User: The target is the Rad60/SUMO-like domain-containing protein from Auricularia subglabra.

Target sequence: MKEQKPDVSSSQEAPQDLGSQETPLKRTDGKIQVTIAFHDQKTKLLMNPTTQFSKVFAKFYAATNAQAGTYKFIYNGIRIEPTSKPLDIEMGDEDDPEIMAVLEQVGGSV

Starting binder: SSSEAVAVEKRKGKYYILIVRPDDDGDIGIMIKLNAPVKSEEEGEKIIEEDLKKYISKLTEKQYEELEEFFIKNEGNVTYDEFMKKIKELLQ

Folding the sequences together gives this model.
Amino acid sequence: MKEQKPDVSSSQEAPQDLGSQETPLKRTDGKIQVTIAFHDQKTKLLMNPTTQFSKVFAKFYAATNAQAGTYKFIYNGIRIEPTSKPLDIEMGDEDDPEIMAVLEQVGGSV
Amino acid sequence: SSSEAVAVEKRKGKYYILIVRPDDDGDIGIMIKLNAPVKSEEEGEKIIEEDLKKYISKLTEKQYEELEEFFIKNEGNVTYDEFMKKIKELLQ
């Protein structure tokens, strides 16, 4: 029999952040953390959910020194359209959404 | 604008330093996550303010991009000391 620990211990004190406009790096004020995974390599990004994935993928290509067009990007089994945004595909229902980068195969034969 | 967002995170009894330099629009940035050699959140914040920020602010945009590439190639295996060593090498 498996018991799930209640991880939401009632924090009886609200953080007193109202005196200054400090924003933690957590998913606060609409930003999300997204991981792009290629094999064992994981690249984590912080982004606005209103930002098009084309910008995310361009940043990923630049940061990994990879040629644009090298990967297709899959989220929950569905290929991401570069003009879509995290909001369009409801990304962020989980704490650390993961995009899978897969080598793009162009009409190849064996 | 393009200032770094830096924070201390505690997870499973260990401390991490998180670093993001957003793009000019504030839309996207690579997240760097380092094992911090500290035993409290306050100690981590002190390192950030007294050491890390001073060195990072000296990097050019190209040098910071090289730092991000270094981190990505070694993700999960970069200690704070190794990260600082890389910054100092870039600044030479």
């Amino acid at each position: 029999m498996k018991e799930q620990k209640p991880d939401v211990s009632s924090s009886q004190e609200a953080p007193q952040d109202l005196g200054s406009q400090e924003t933690p790096l957590k998913r606060t004020d609409g930003k999300i953390q997204v991981t792009i995974a290629f094999h064992d390599q994981k690249t984590k990004l912080l982004m606005n959910p209103t930002t098009q994935f084309s910008k995310v993928f361009a940043k990923f290509y630049a940061a990994t020194n990879a040629q644009a067009g090298t990967y297709k990007f899959i989220y929950n089994g569905i290929r991401i359209e570069p003009t879509s945004k995290p909001l369009d595909i409801e990304m962020g229902d989980e704490d650390d959404p993961e995009i899978m980068a897969v080598l793009e195969q162009v009409g190849g034969s064996v | 604008s393009s200032s770094e967002a830096v924070a201390v995170e505690k997870r499973k009894g260990k401390y991490y330093i998180l670093i993001v330099r957003p793009d000019d629009d504030g839309d996207i940035g690579i997240m760097i996550k380092l094992n911090a050699p500290v035993k409290s959140e306050e100690e981590g914040e002190k390192i950030i303010e007294e050491d890390l920020k001073k060195y990072i602010s000296k990097l050019t945009e190209k040098q910071y991009e090289e730092l991000e590439e270094f981190f990505i190639k070694n993700e999960g295996n970069v200690t704070y000391d190794e990260f600082m060593k890389k910054i100092k090498e870039l600044l030479q």

All structures and binding changes here are computed predictions for each variant, not measurements.

Would the binder substitutions Asp23Tyr and Glu69Lys be expected to raise or lower binding?

Reply: Lower it sharply, most likely. Binder Asp23 forms a salt bridge with target Lys55, whereas tyrosine rests against target Lys59 and the pose shifts. Position 69 only grazes the target either way. Losing negative charge beside those lysines may be the cost.

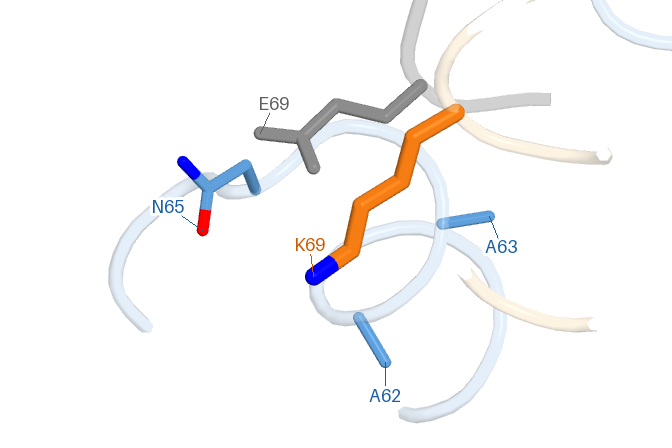
Glu69Lys near target Ala62, Ala63 and Asn65, with the old side chain gray, the new one orange and target residues blue. Dashes in these pictures mark polar contacts in a single prediction; a bond that most other predictions lack is treated as absent in the text.

User: Any benefit from Ile28Pro with Met31Arg?

Reply: None. They are a large predicted liability, leaving no reliable pose. In the parent, still the starting binder, Ile28 nestles among target Leu45, Met47, Lys55, Val56 and Lys59, while Met31 lies against target Leu46. Proline could distort the strand, and arginine brings charge to a partly greasy surface.

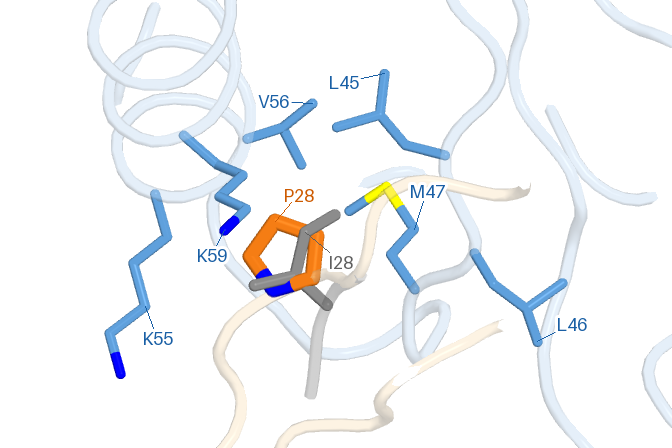
Ile28Pro with target Leu45, Met47, Lys55, Val56 and Lys59.

User: Does Leu18Arg with Ile30Met improve on the parent?

Reply: No, predicted binding declines. Arg18 gives up leucine's contact with target Leu25. Met30 reaches target Thr43 instead of Leu45, Lys59 and Ala63, and binder Ile28 also loses target Leu45. Both substitutions appear to erode hydrophobic packing.

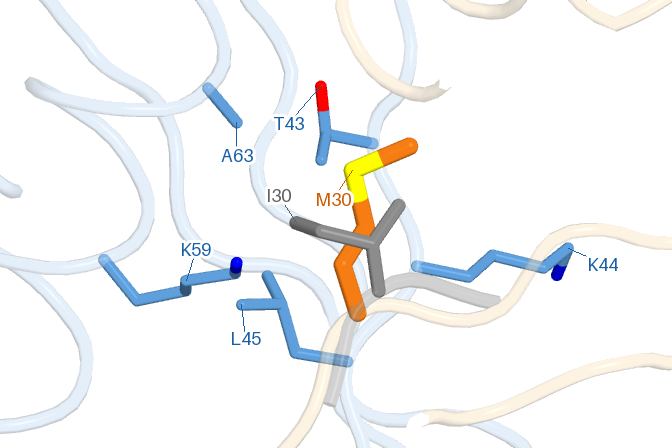
Ile30Met with target Thr43, Leu45, Lys59 and Ala63.

User: Is Ile72Lys with Glu75Trp predicted to raise or lower binding?

Reply: Lower it greatly, by prediction. Helix residue Ile72 covers target Gln41, Thr43 and Ala63, but lysine only skims target Lys42 and Thr43. Trp75 does settle against target Lys42, yet the pose moves and binder Asp23 loses its salt bridge.

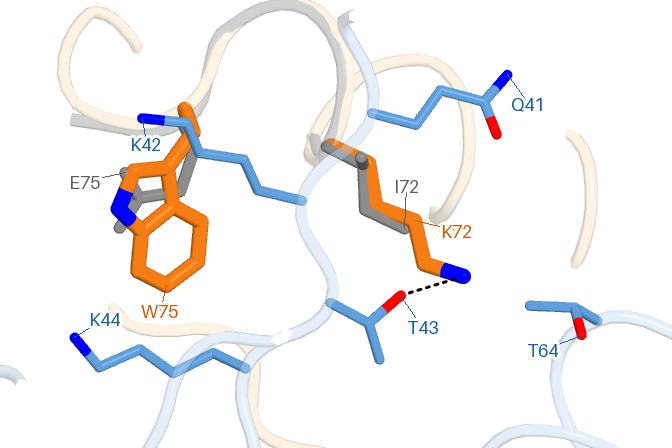
Ile72Lys and Glu75Trp near target Gln41, Lys42 and Thr43, with the old binder laid onto the new pose.

User: Is anything gained from Gly26Leu with Ile28Val?

Reply: No, they are a predicted liability. Gly26's backbone hydrogen-bonds to target Lys31 and Asn48; leucine instead leans on target Lys55 and Lys59. The shorter Val28 misses target Met47, and binder Asp27 loses its backbone pairing with target Asn48. This loop may need glycine's flexibility.

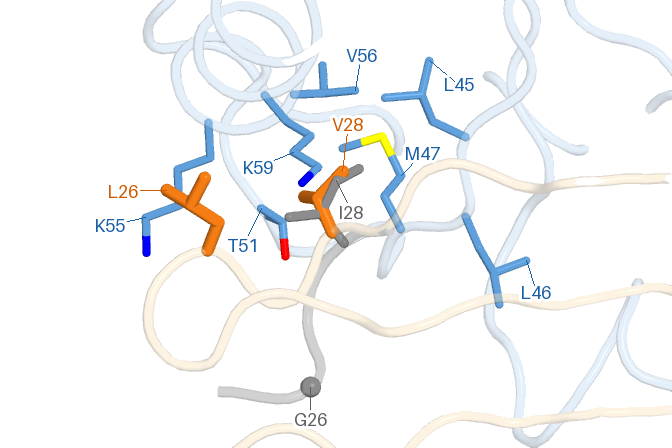
Ile28Val and Gly26Leu with target Met47, Lys55, Val56 and Lys59.

User: Is the Asp27Gly, Met31Phe design predicted to bind better than the parent?

Reply: No, predicted binding falls steeply, and no dependable pose emerges. Glycine removes the side chain that bridges to target Lys55 and touches Thr51. Phenylalanine may be too bulky for Met31's place beside target Gln33, Lys44 and Leu46. Either could be responsible.

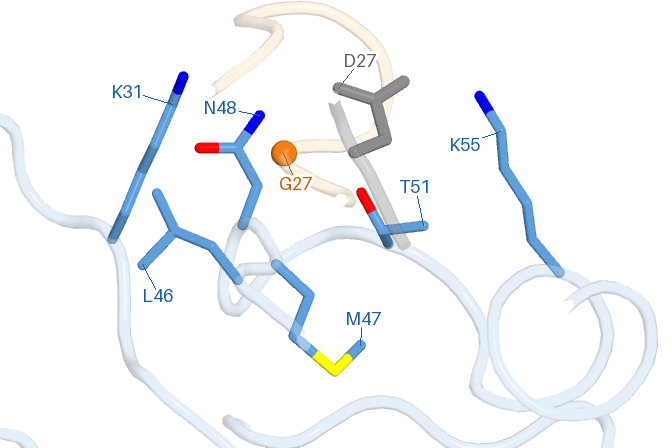
Asp27Gly with target Asn48, Thr51 and Lys55.

User: Which way would Leu18Ile with Met31Ile move predicted binding?

Reply: Up, most likely, and this design becomes the parent. Ile18 still touches target Leu25. Ile31 keeps methionine's contacts, including the backbone bond to target Lys44, and adds target Leu25 and Leu45. In the shifted pose, binder Ile72 also reaches target Thr64. A branched hydrophobe plausibly suits pairing with the target's strand, though the substitutions aren't tested separately.

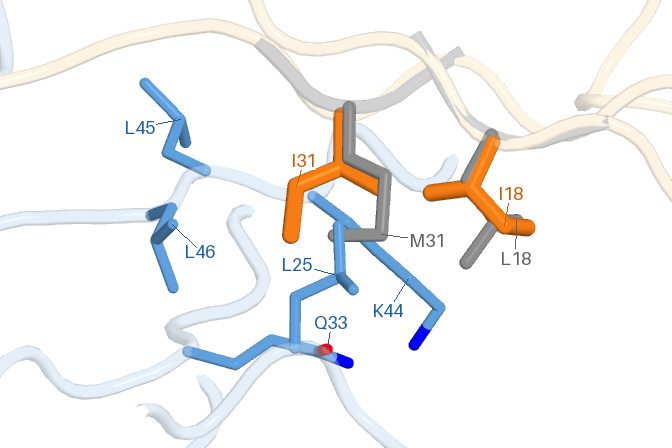
Met31Ile and Leu18Ile with target Leu25, Lys44, Leu45 and Leu46, with the old binder laid onto the new pose.

User: Any benefit from Asp23Glu with Lys33Arg?

Reply: None; binding is predicted to weaken. The longer Glu23 bridges to target Lys59 instead of Lys55, the pose shifts, and binder Ile28 loses target Met47. Neither residue at 33 makes steady contact. Reach, as well as charge, seems to matter at 23.

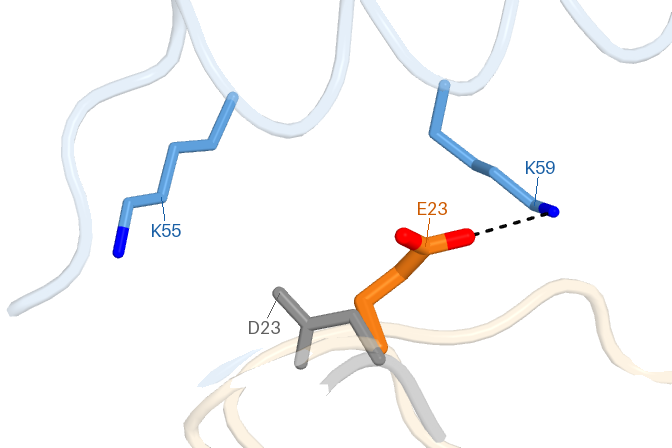
Asp23Glu with target Lys55 and Lys59.

User: Compared with the parent, does Ala5Arg with Glu49Leu improve modelled binding?

Reply: No, predicted binding is on a par. Alanine has no steady contact, while Arg5 bridges to target Asp29 but sits near target Lys31, so attraction and repulsion may cancel. Position 49 stays off the interface.

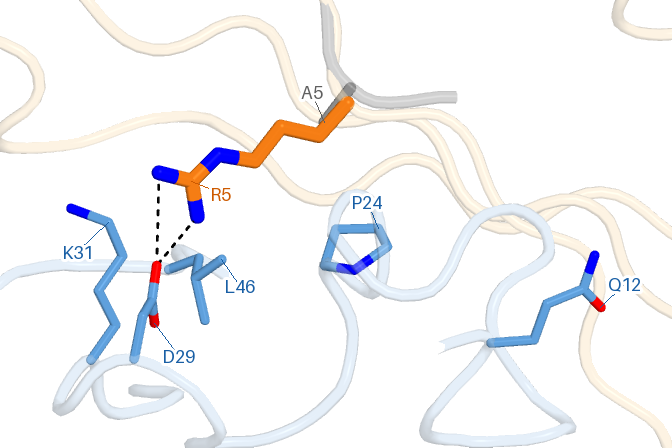
Ala5Arg with target Asp29 and Lys31.

User: Would Ile30Asp with Lys33Val be expected to raise or lower binding?

Reply: Lower it drastically, most likely, with no trustworthy pose. Lys33 has no lasting target contact, so suspicion falls on Asp30, which puts a charge where isoleucine lies against target Leu45 and Ala63.

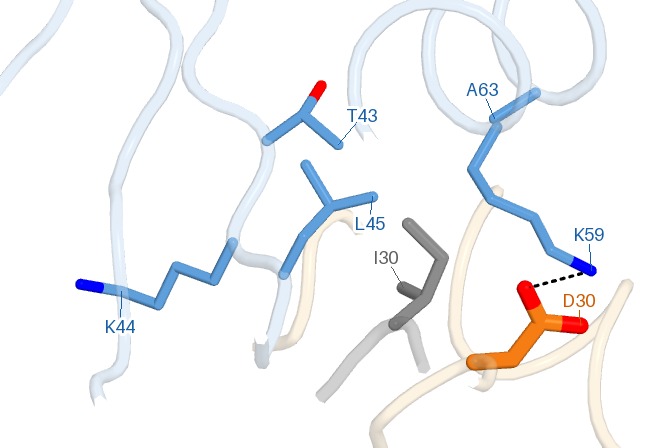
Ile30Asp with target Leu45, Lys59 and Ala63.

User: And is there any benefit from Ile30Asp with Ile31Asp?

Reply: None. This is a severe predicted liability, again without a reliable pose. Both isoleucines touch target Leu45, and Ile31 also covers target Leu25 and Leu46. The nearby lysines apparently cannot compensate for placing carboxylates against leucines.

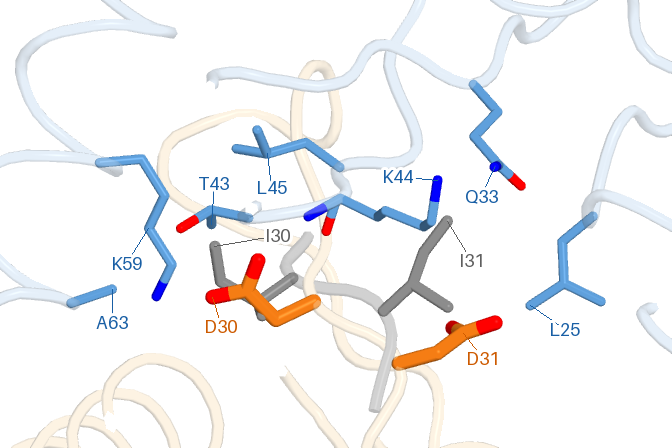
Ile31Asp and Ile30Asp near target Leu25, Lys44, Leu45 and Lys59, with the variant laid onto the parent's pose.

User: Does Gly29Asp with Glu69Gln improve on the parent?

Reply: No, modelled binding declines. Binder Asp29 keeps glycine's backbone bond to target Leu46 and gains a salt bridge with target Lys31. Gln69 still bonds to target Ala63 but leaves Thr64. As the pose shifts, binder Asp23 and Asp25 lose target Lys55, which may outweigh the gains.

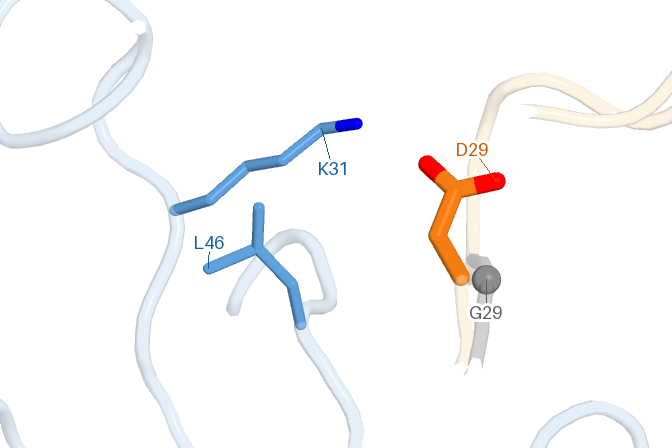
Gly29Asp with target Lys31 and Leu46.

User: Is Ile31Pro with Glu45Leu predicted to raise or lower binding?

Reply: Lower it a great deal, by prediction. Pro31 retains most of isoleucine's packing, but it has no amide hydrogen, and the backbone bond to target Lys44 disappears. Binder position 45 stays clear of the target, so disrupted strand pairing is the likelier cause.

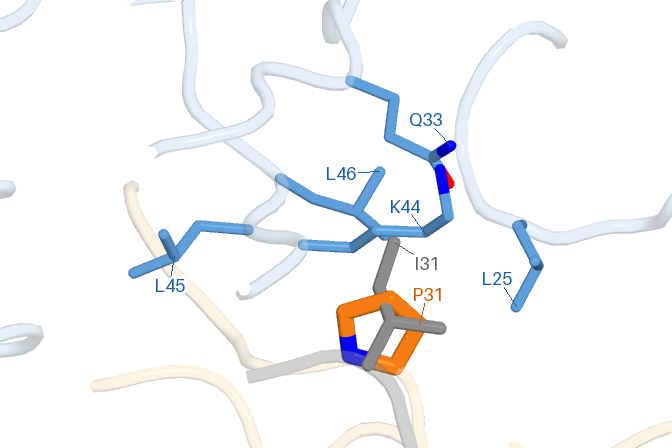
Ile31Pro with target Leu25, Lys44, Leu45 and Leu46.

User: Anything gained from Ala5Val with Glu9Leu?

Reply: No predicted benefit, no harm. Val5, like alanine, makes no steady contact. Glu9 only brushes target Glu22 and Thr23, and Leu9 rests on target Pro24 in a shifted pose, apparently adding little.

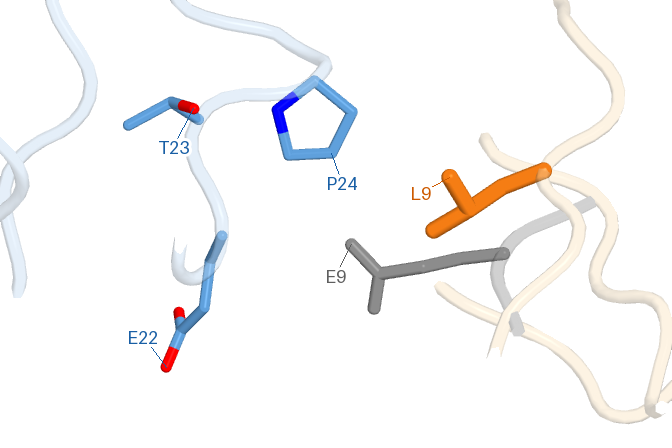
Glu9Leu with target Glu22, Thr23 and Pro24.

User: Is computed binding better with Glu9Asp and Glu69Asn?

Reply: No, it is predicted to stay level. Asp9 loses an already faint contact. Glu69 pairs with target Ala63's backbone and touches Thr64, while Asn69 hydrogen-bonds to the backbone of both, seemingly an even exchange.

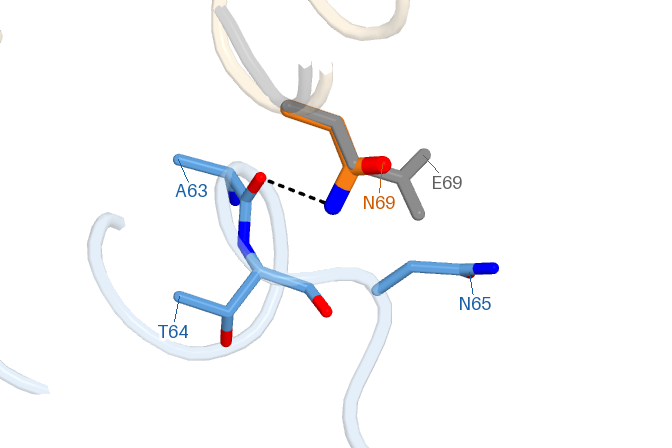
Glu69Asn with target Ala63, Thr64 and Asn65, with the old binder laid onto the new pose.

User: Would Ala5Glu with Pro22Met be expected to raise or lower binding?

Reply: Raise it, most likely, making this the new parent. Neither original residue has steady contact. Now Glu5 bridges to target Arg27, and Met22 lies against target Lys31 and Leu46. The pose shifts, giving up some contacts, such as binder Gly26's bond to target Lys31, but binder Lys10 pairs its backbone with target Thr23. Either substitution could drive the gain.

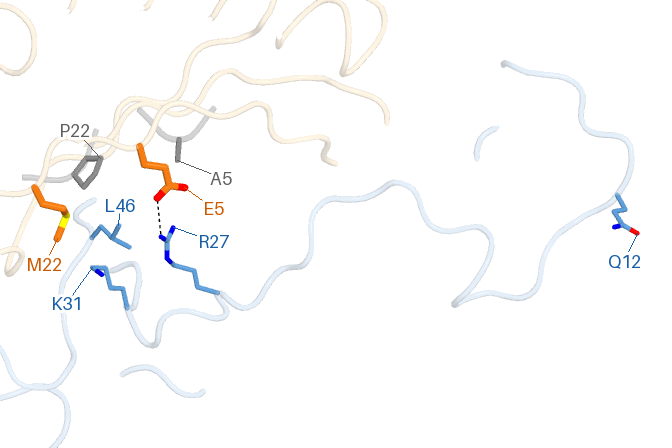
Ala5Glu and Pro22Met with target Arg27, Lys31 and Leu46.

User: Any benefit from Glu5Lys with Asp27Glu?

Reply: None; they are a predicted liability. Reversing the charge at 5 removes the bridge to target Arg27. Glu27 holds on to target Asn48 and Lys55 but loses Thr51, perhaps because it is too long. Binder Lys10 also lets go of target Thr23.

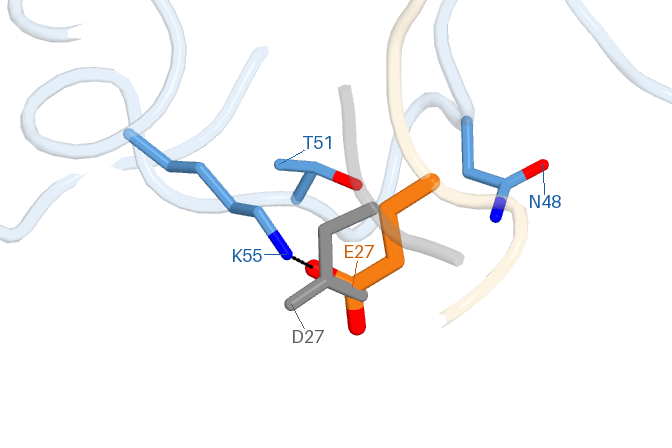
Asp27Glu with target Asn48, Thr51 and Lys55.

User: Does Asp23Lys with Ile28Arg improve on the parent?

Reply: No, predicted binding drops heavily, and no credible pose remains. Lys23 would face target Lys55, which aspartate attracts. Arg28 would push another positive charge into isoleucine's hydrophobic seat, itself bordered by target Lys55 and Lys59.

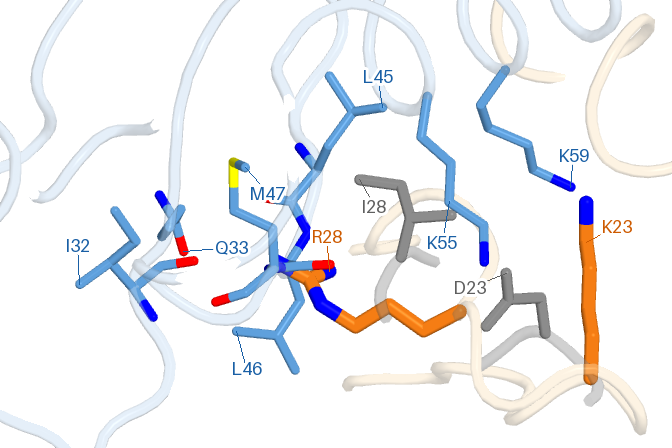
Ile28Arg and Asp23Lys near target Leu45, Met47, Lys55 and Lys59, with the variant laid onto the parent's pose.

User: Which way would Glu9Thr with Ile30Met move predicted binding?

Reply: Down, most likely. Thr9 loses glutamate's contact with target Thr23, and binder Lys10 and Arg11 lose their bonds to it. Met30 keeps target Leu45 but again trades Lys59 and Ala63 for Thr43, suggesting that isoleucine's shape fits better.

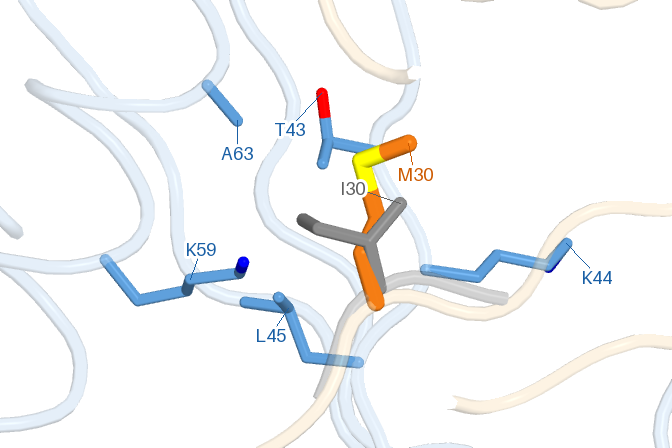
Ile30Met with target Thr43, Leu45, Lys59 and Ala63, with the old binder laid onto the new pose.

User: Which design comes out best, and what does this target want?

Reply: The best carries Ala5Glu, Leu18Ile, Pro22Met and Met31Ile. Its modelled interface is confident, and its predicted binding is far better than the starting binder's.

Final binder: SSSEEVAVEKRKGKYYIIIVRMDDDGDIGIIIKLNAPVKSEEEGEKIIEEDLKKYISKLTEKQYEELEEFFIKNEGNVTYDEFMKKIKELLQ

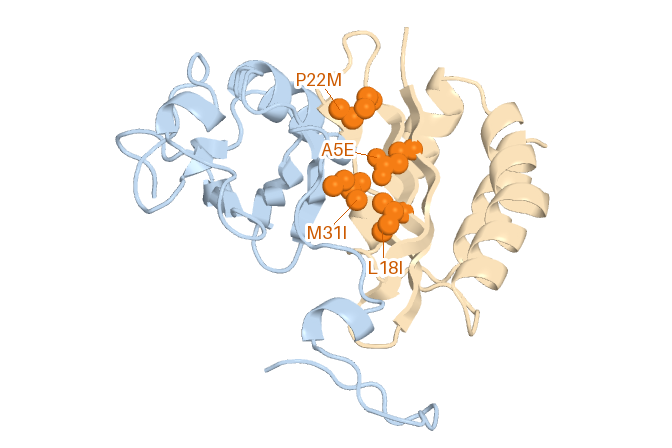
The final complex, with the target pale blue, the binder pale orange and side chains that differ from the start as orange spheres.

The predictions favor a binder strand paired with the target's, through backbone bonds from Gly29 to target Leu46 and Ile31 to target Lys44. They favor isoleucine at binder 28, 30 and 31, around target Leu45, and at 72, against target Thr43 and Ala63. The loop does best with Gly26 and short acidic side chains at 23, 25 and 27 facing target Lys55, while binder Glu68 meets target Lys59. At the edge, Glu5 by target Arg27 and Met22 on target Leu46 are favored together.

They disfavor proline at binder 28 or 31, charges at the hydrophobic positions, positive charge facing the target's lysines, and longer replacements for Asp23, Asp27 or Ile30. Because the substitutions come in pairs, each individual preference remains an inference.